# Mutating a nanobody against ATP synthase subunit F

The target is ATP synthase subunit F from Eubacteriales.

Target sequence: MKMHVISKSNDVLAGFRLAGVVGTNVRNEKQLEDCLELLLGDSDTGIILISQDVYEMGKDIIARRMRDRRLPLLVTIE

Starting nanobody, numbered sequentially along its chain: EVQLVESGGGVVQPGGSLRLSCVASRINVIYLYMAWYRQTPGNQRDWLATISMLGSADYADSVKGRFTVSRDNAKNTVYLQMNSLRPEDTALYYCRDENLEYWGQGTLVTVSS

Computed backbone of the complex, before any changes:
């Protein structure tokens, strides 16, 4: 079971990469939706870490895509 | 650190074809917005094509219909298939991660008769 971080900040992603956590930079709602589609299709991903700025940008998309799912767990980070 | 390495450049006749490769390291290419650019001496790098995480592609008008971007996730590689090459396609070709803004070193394509 792996974690995946989603952020608009390259610095955040670089920090997580040093800790061995794979991440994706997203710039807009379309990229976030693409990223979520890929992660929800990957049985290895158990936790999605999402920065607050991405969450606020895409909360409707997140709600729609995560509806009725137990996994992966979505955790908002600062 | 993330690295992008282009290869596949060379010398080809007008009307010929080449396939360029961009191998990514330390990052899964499926989660990237990858693009191809080219540069001639003294000029800015020109955008050519972008491929999204889901595999959809956009192209500059100058190469639409002649160039195709694609991805092989198992090899962690993005390709640029270049067909119907013209002398004006002679350039140094780069791949780029659009969101993280990492560049490769470039691979030279020369189209000459």
């Amino acid at each position: 079971m792996k974690m995946h971080v989603i952020s608009k900040s390259n610095d955040v992603l670089a920090g997580f990469r040093l800790a061995g956590v794979v991440g994706t930079n997203v710039r807009n709602e379309k990229q976030l939706e693409d990223c979520l589609e890929l992660l929800l299709g990957d049985s290895d991903t158990g936790i999605i870490l999402i920065s607050q700025d991405v969450y606020e940008m895409g909360k409707d998309i997140i709600a729609r895509r995560m509806r009725d799912r137990r996994l992966p767990l979505l955790v908002t980070i600062e | 650190e993330v690295q992008l390495v282009e290869s596949g450049g060379g010398v080809v006749q007008p009307g010929g074809s080449l396939r360029l490769s961009c191998v990514a390291s330390r990052i899964n290419v499926i989660y990237l917005y990858m693009a191809w650019y080219r540069q001639t001496p003294g000029n800015q790098r020109d955008w050519l094509a972008t491929i999204s995480m889901l595999g959809s592609a956009d192209y500059a008008d100058s190469v639409k219909g002649r160039f195709t971007v694609s991805r092989d996730n198992a090899k962690n590689t993005v390709y640029l298939q270049m067909n119907s090459l013209r002398p004006e396609d002679t350039a140094l070709y780069y791949c780029r991660d659009e969101n993280l803004e990492y560049w490769g070193q470039g691979t030279l394509v020369t189209v000459s008769s």

All structures and effects on binding are computed, not measured.

1. The binder's Tyr31, in CDR1, rests against target His4, Thr24, Leu38 and Leu39, and its Leu100, in CDR3, against target Asn10 and Asn25. Does mutating tyrosine 31 to phenylalanine and leucine 100 to glycine strengthen or weaken the complex? Prediction: It strengthens it greatly, and this design becomes the parent for further mutations. Phe31 keeps the same neighbours and adds a backbone hydrogen bond to target Thr24, while the Gly100 backbone bonds to target Asn10. Losing the hydroxyl may suit the leucine-lined patch, and glycine may let CDR3 settle closer, but this design cannot separate the two effects.

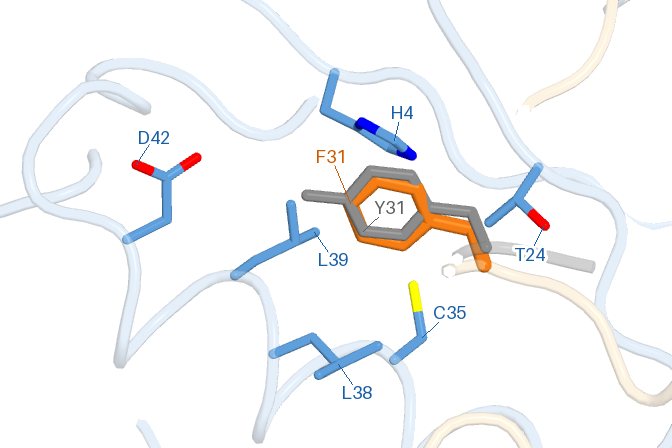
Tyrosine 31 (gray) to phenylalanine (orange), with target residues including His4, Thr24, Leu38 and Leu39 in blue. Only one of the repeated predictions is pictured each time, with dashes for its possible hydrogen bonds; the description keeps to bonds found in a majority of the models.

2. Binder Asn28, in CDR1, has no steady contact with the target. If the mutation asparagine 28 to phenylalanine were made, would binding suffer? Prediction: Yes, severely, so the parent stays. Phe28 lies against target Arg17, and the binder docks differently. The new contact may come at the expense of a better overall fit.

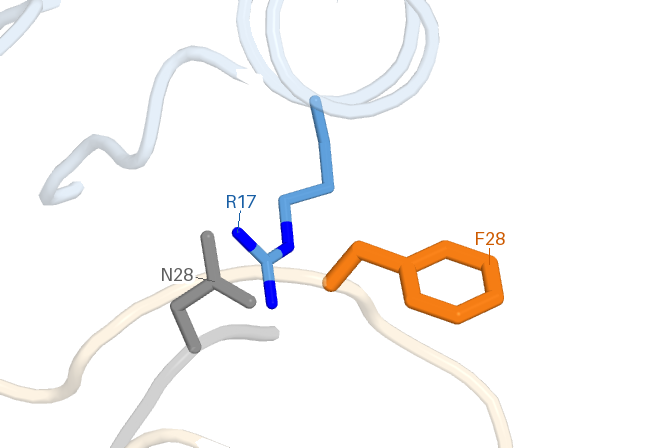
Asparagine 28 to phenylalanine near target Arg17, with the parent laid onto the new pose.

3. Binder Met53, in CDR2, nestles against target Gln31, Asp34, Cys35 and Leu38. Would a design changing methionine 53 to serine outcompete the parent? Prediction: No, it would plausibly lose by a wide margin, and it is dropped. No reliable bound arrangement emerges. Serine is probably too short and polar to cover this stretch of target helix.

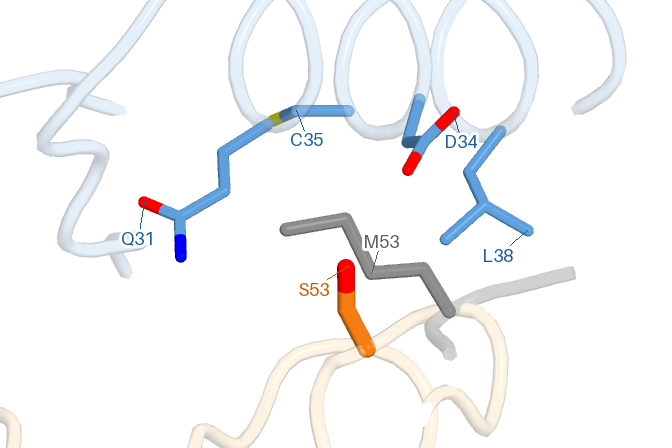
Methionine 53 to serine, with target Gln31, Asp34, Cys35 and Leu38.

4. Binder Leu32, in CDR1, only grazes target Thr24. How does mutating leucine 32 to asparagine change affinity? Prediction: It probably raises it, and this design becomes the parent. Asn32 has no steady target contact, but binder Tyr102 gains a hydrogen bond to target Asn10. The benefit may be indirect, through a shift in how the loops sit.

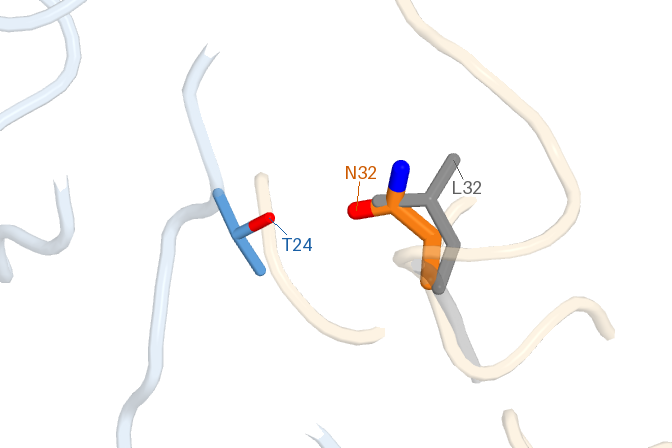
Leucine 32 to asparagine beside target Thr24.

5. Binder Leu54, in CDR2, touches target Asp34, Glu37 and Leu38, while the binder's Gly100 backbone bonds to target Asn10. Does mutating leucine 54 to arginine and glycine 100 to tryptophan strengthen or weaken the complex? Prediction: It weakens it greatly, and neither mutation is kept. The binder cannot be placed with confidence. Tryptophan may crowd CDR3, or arginine may spoil a nonpolar contact despite the acidic residues nearby.

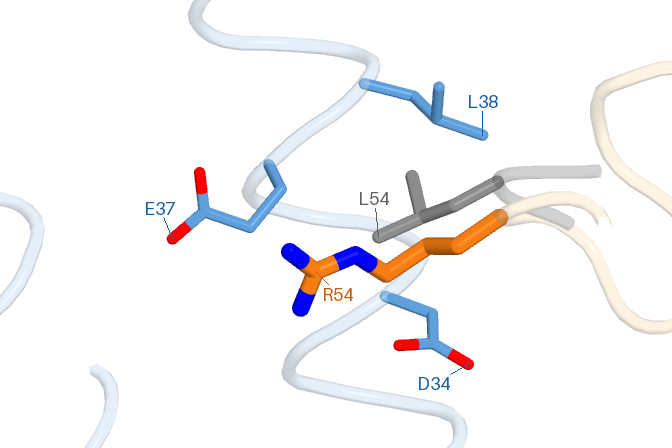
Leucine 54 to arginine, with target Asp34, Glu37 and Leu38.

6. In CDR1, Phe31 contacts target His4, Thr24, Leu38 and Leu39, while Tyr33 leans on target Gln31 and Asp34 and hydrogen-bonds to the latter. Would binding suffer on mutating phenylalanine 31 to valine and tyrosine 33 to asparagine? Prediction: Yes, badly, and the parent stands. The docking becomes uncertain. Removing both rings probably strips away much of the loop's contact surface, though each mutation's share is unknown.

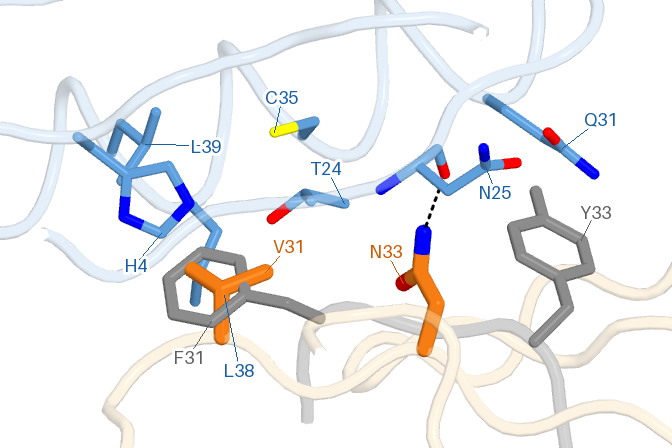
Phenylalanine 31 to valine and tyrosine 33 to asparagine, with target His4, Thr24, Gln31, Leu38 and Leu39.

7. Binder Arg26, in CDR1, lies against target Arg17, bringing positive charges together. Would a design changing arginine 26 to aspartate outcompete the parent? Prediction: Plausibly not; they look evenly matched, so arginine stays. Asp26 still touches target Arg17. Removing the repulsion brings no clear modelled gain, perhaps because water already screens these charges.

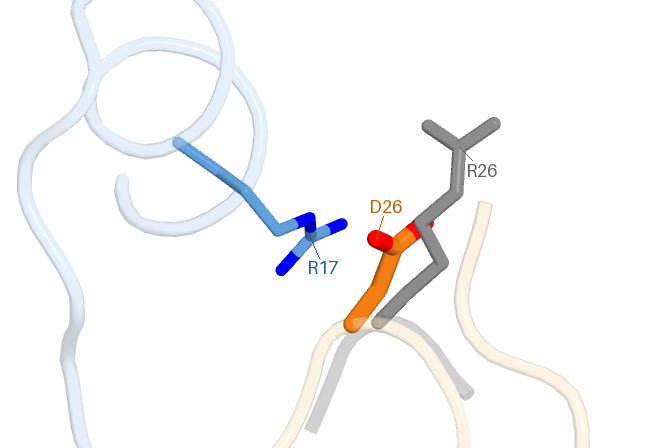
Arginine 26 to aspartate beside target Arg17.

8. Binder Asn28 now brushes target Val22, and binder Leu54 contacts target Asp34, Glu37 and Leu38. How does mutating asparagine 28 to glycine and leucine 54 to tyrosine change affinity? Prediction: It probably lowers it sharply, and both mutations are discarded. The placement is too uncertain to read contacts from. Glycine may loosen CDR1, tyrosine may be too bulky against the helix, or both.

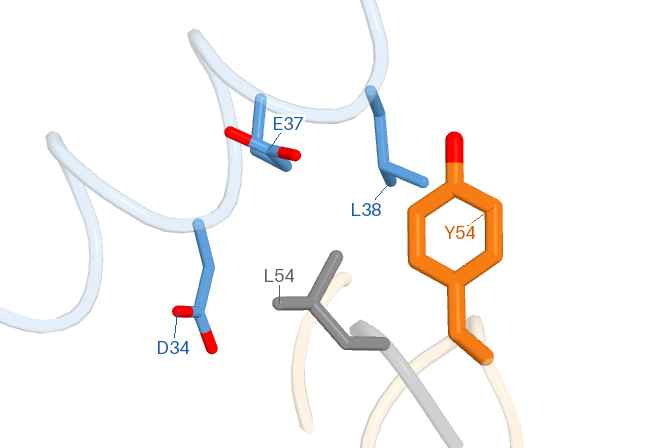
Leucine 54 to tyrosine, laid onto the parent's pose, with target Asp34, Glu37 and Leu38.

9. Binder Met53 touches the target's acidic Asp34 as well as its Gln31, Cys35 and Leu38. Does mutating methionine 53 to arginine strengthen or weaken the complex? Prediction: It weakens it greatly, so methionine stays. No dependable docking is found. Length alone seems insufficient, and burying a charge beside target Cys35 and Leu38 is probably costly.

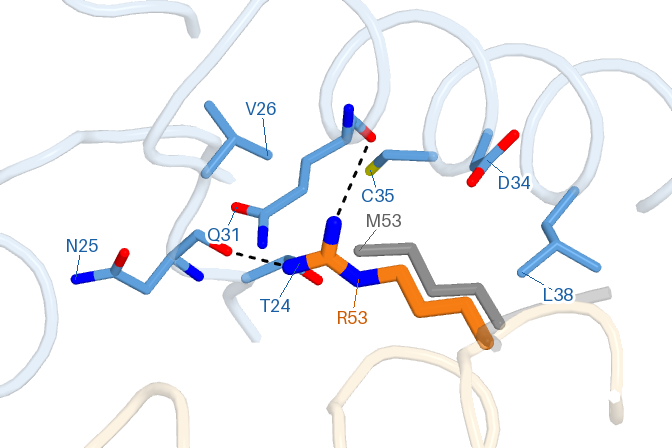
Methionine 53 to arginine, with target Thr24, Gln31, Asp34, Cys35 and Leu38.

10. Binder Phe31 sits among target His4, Thr24, Leu38 and Leu39. If the mutation phenylalanine 31 to leucine were made, would binding suffer? Prediction: Yes, it would, and the parent is retained. Leu31 holds on to target His4 but loses the other partners. Although hydrophobic, it seems unable to span the patch as the ring does.

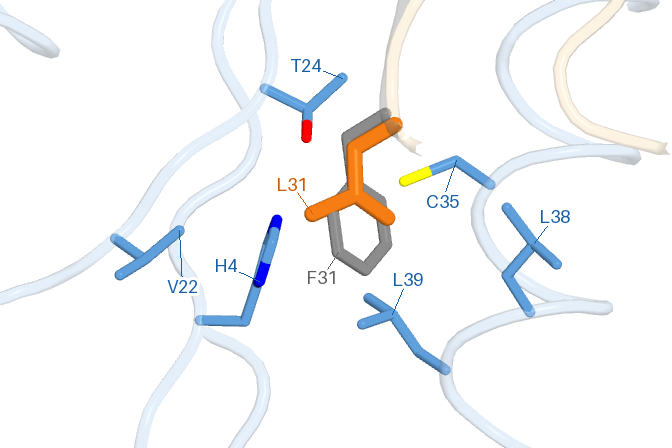
Phenylalanine 31 to leucine, with target His4, Thr24, Leu38 and Leu39.

11. Binder Met53 meets both polar and nonpolar target residues: Gln31, Asp34, Cys35 and Leu38. Would a design changing methionine 53 to asparagine outcompete the parent? Prediction: No, it would plausibly lose heavily, and it is set aside. Asn53 hydrogen-bonds to the backbone of target Asp34 and still touches target Leu38, but no longer reaches the target's Gln31 or Cys35. The polar bond apparently cannot replace methionine's broader nonpolar contact.

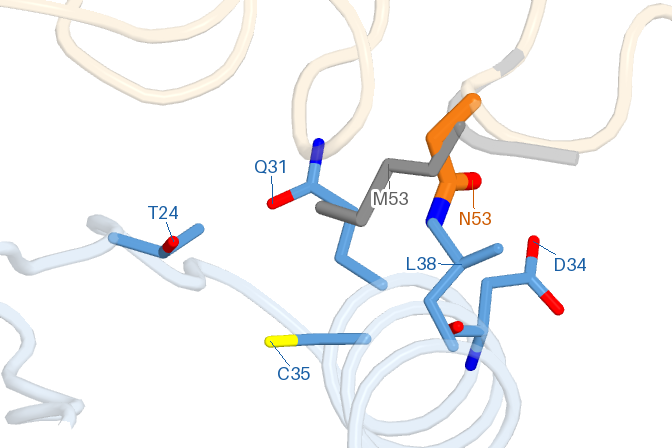
Methionine 53 to asparagine, with target Gln31, Asp34, Cys35 and Leu38.

12. Binder Ser52, in CDR2, makes only glancing contact with target Asp34. How does mutating serine 52 to arginine change affinity? Prediction: It probably raises it, and this design becomes the parent. Arg52 also just skims target Asp34, so the contacts do not explain the gain. Longer-range attraction to the helix's acidic residues is one possibility.

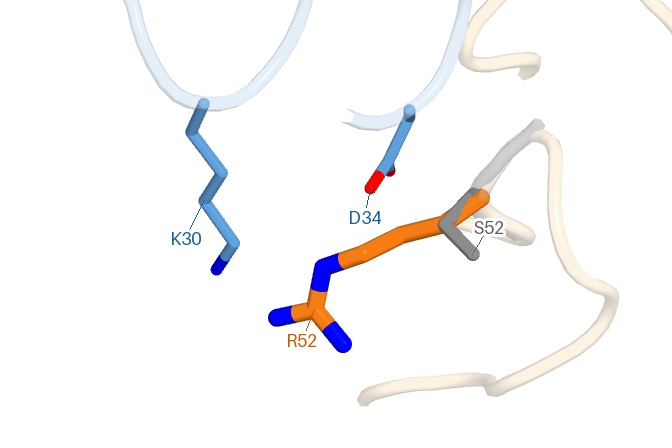
Serine 52 to arginine, with target Lys30 and Asp34.

13. Binder Tyr33 rests on target Gln31 and Asp34, hydrogen-bonding to the aspartate. Does mutating tyrosine 33 to glutamate strengthen or weaken the complex? Prediction: It weakens it greatly, so tyrosine stays. Glu33 still reaches target Gln31, but loses the hydrogen bond and puts a negative charge near target Asp34. Repulsion probably compounds the loss of the ring.

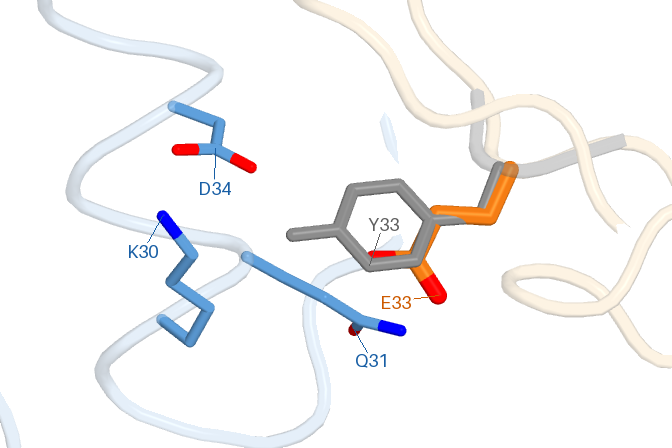
Tyrosine 33 to glutamate, with target Lys30, Gln31 and Asp34.

14. Binder Ile30, in CDR1, touches target Leu38, while binder Asn99, in CDR3, lies against target Asn25 and hydrogen-bonds to its backbone. Would binding suffer on mutating isoleucine 30 to glutamine and asparagine 99 to valine? Prediction: Yes, severely, and neither mutation is kept. Gln30 still meets target Leu38. Val99 touches target Asn25, Val26 and Gln31, and its backbone bonds to target Arg27, but the bond to Asn25 is gone. That loss, or glutamine's polarity beside a leucine, may outweigh the added contacts.

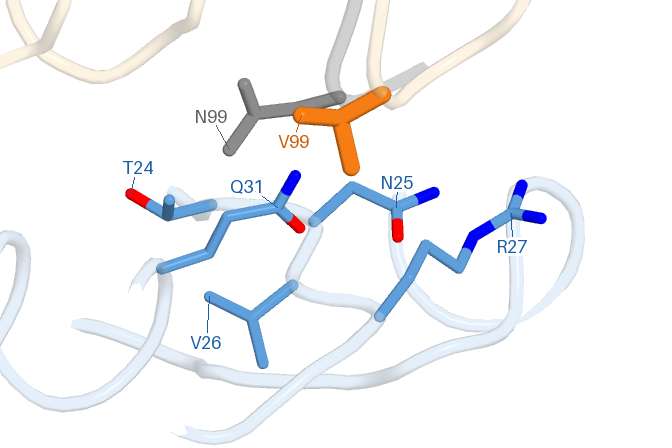
Asparagine 99 to valine, with target Asn25, Val26, Arg27 and Gln31.

15. Binder Arg26 rests against target Arg17. Would a design changing arginine 26 to valine outcompete the parent? Prediction: Plausibly not; the two look about equal, and the parent stays. Val26 keeps the contact, while binder Phe31 picks up target Cys35 and binder Asn99 picks up target Gln31. Since positive, negative and nonpolar side chains fare alike, position 26 probably contributes little.

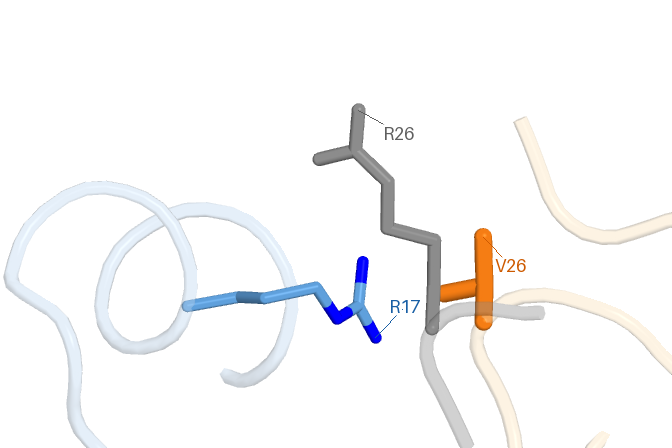
Arginine 26 to valine beside target Arg17.

16. In this parent, binder Phe31 contacts target His4, Leu38 and Leu39. How does mutating phenylalanine 31 to isoleucine change affinity? Prediction: It probably lowers it sharply, so phenylalanine stays. Ile31 keeps those partners and adds target Thr24 and Cys35, with a backbone hydrogen bond to the threonine, while binder Ile30 loses target Leu38. The contacts hardly explain so large a drop, though a flat ring may fit better than a branched chain.

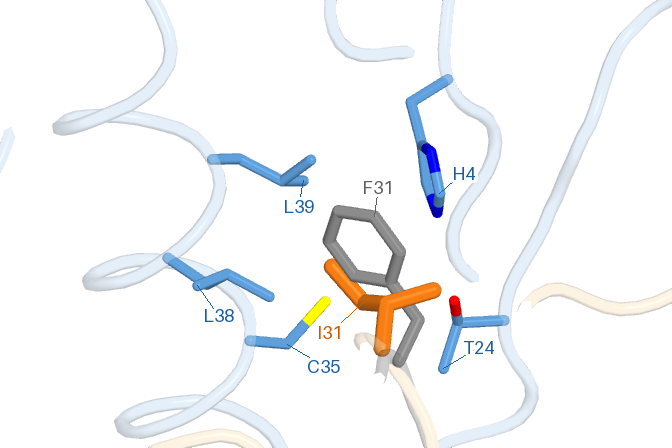
Phenylalanine 31 to isoleucine, with target His4, Thr24, Cys35, Leu38 and Leu39.

17. The backbone of binder Gly100 hydrogen-bonds to target Asn10. Does mutating glycine 100 to leucine, the starting residue, strengthen or weaken the complex? Prediction: It weakens it greatly, and glycine is retained. Leu100 touches target Asn25, but the backbone bond disappears, binder Tyr102 leaves target Asn10, and binder Arg26 leaves target Arg17. This lone reversal suggests that glycine matters in itself, probably by letting the loop approach closely.

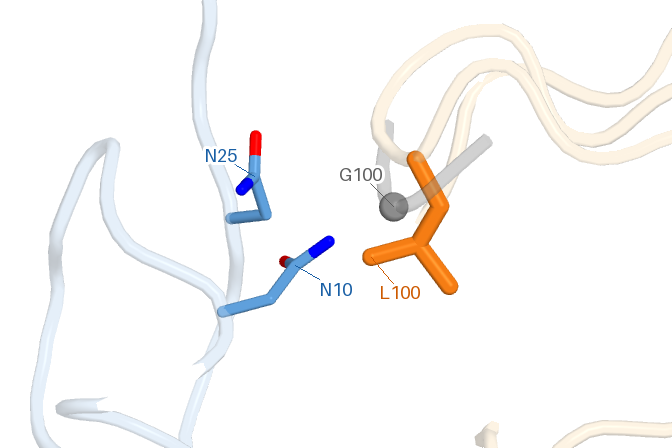
Glycine 100 to leucine, with target Asn10 and Asn25.

The best overall is design 12, which is predicted to bind far better than the start, with a confidently modelled interface. It carries tyrosine 31 to phenylalanine, leucine 32 to asparagine, serine 52 to arginine and leucine 100 to glycine.

Final sequence: EVQLVESGGGVVQPGGSLRLSCVASRINVIFNYMAWYRQTPGNQRDWLATIRMLGSADYADSVKGRFTVSRDNAKNTVYLQMNSLRPEDTALYYCRDENGEYWGQGTLVTVSS

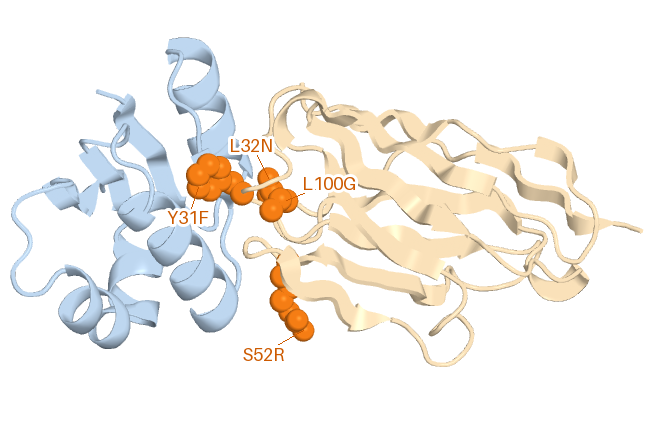
The final complex, with the target pale blue, the binder pale orange and the side chains that differ from the start as orange spheres.

The predictions favor a binder that covers the target's nonpolar patch around Cys35, Leu38 and Leu39, using an aromatic ring at binder position 31 and a long, nonpolar methionine at 53. Beside these, binder Tyr33 hydrogen-bonds to target Asp34, and Gly100 offers its backbone to target Asn10. Binder Asn32 and Arg52 are favored despite little direct contact, while position 26 tolerates varied chemistry.

Binder Ile30, Leu54 and Asn99 seem worth keeping, though they are changed only in double mutants. The binder's Glu101, in a salt bridge with target Arg27, and its Tyr102, against target Asn10, are untested. On the binder, the predictions disfavor branched aliphatic residues at 31, short polar or charged ones at 53, negative charge at 33, and bulk at 28 or 100.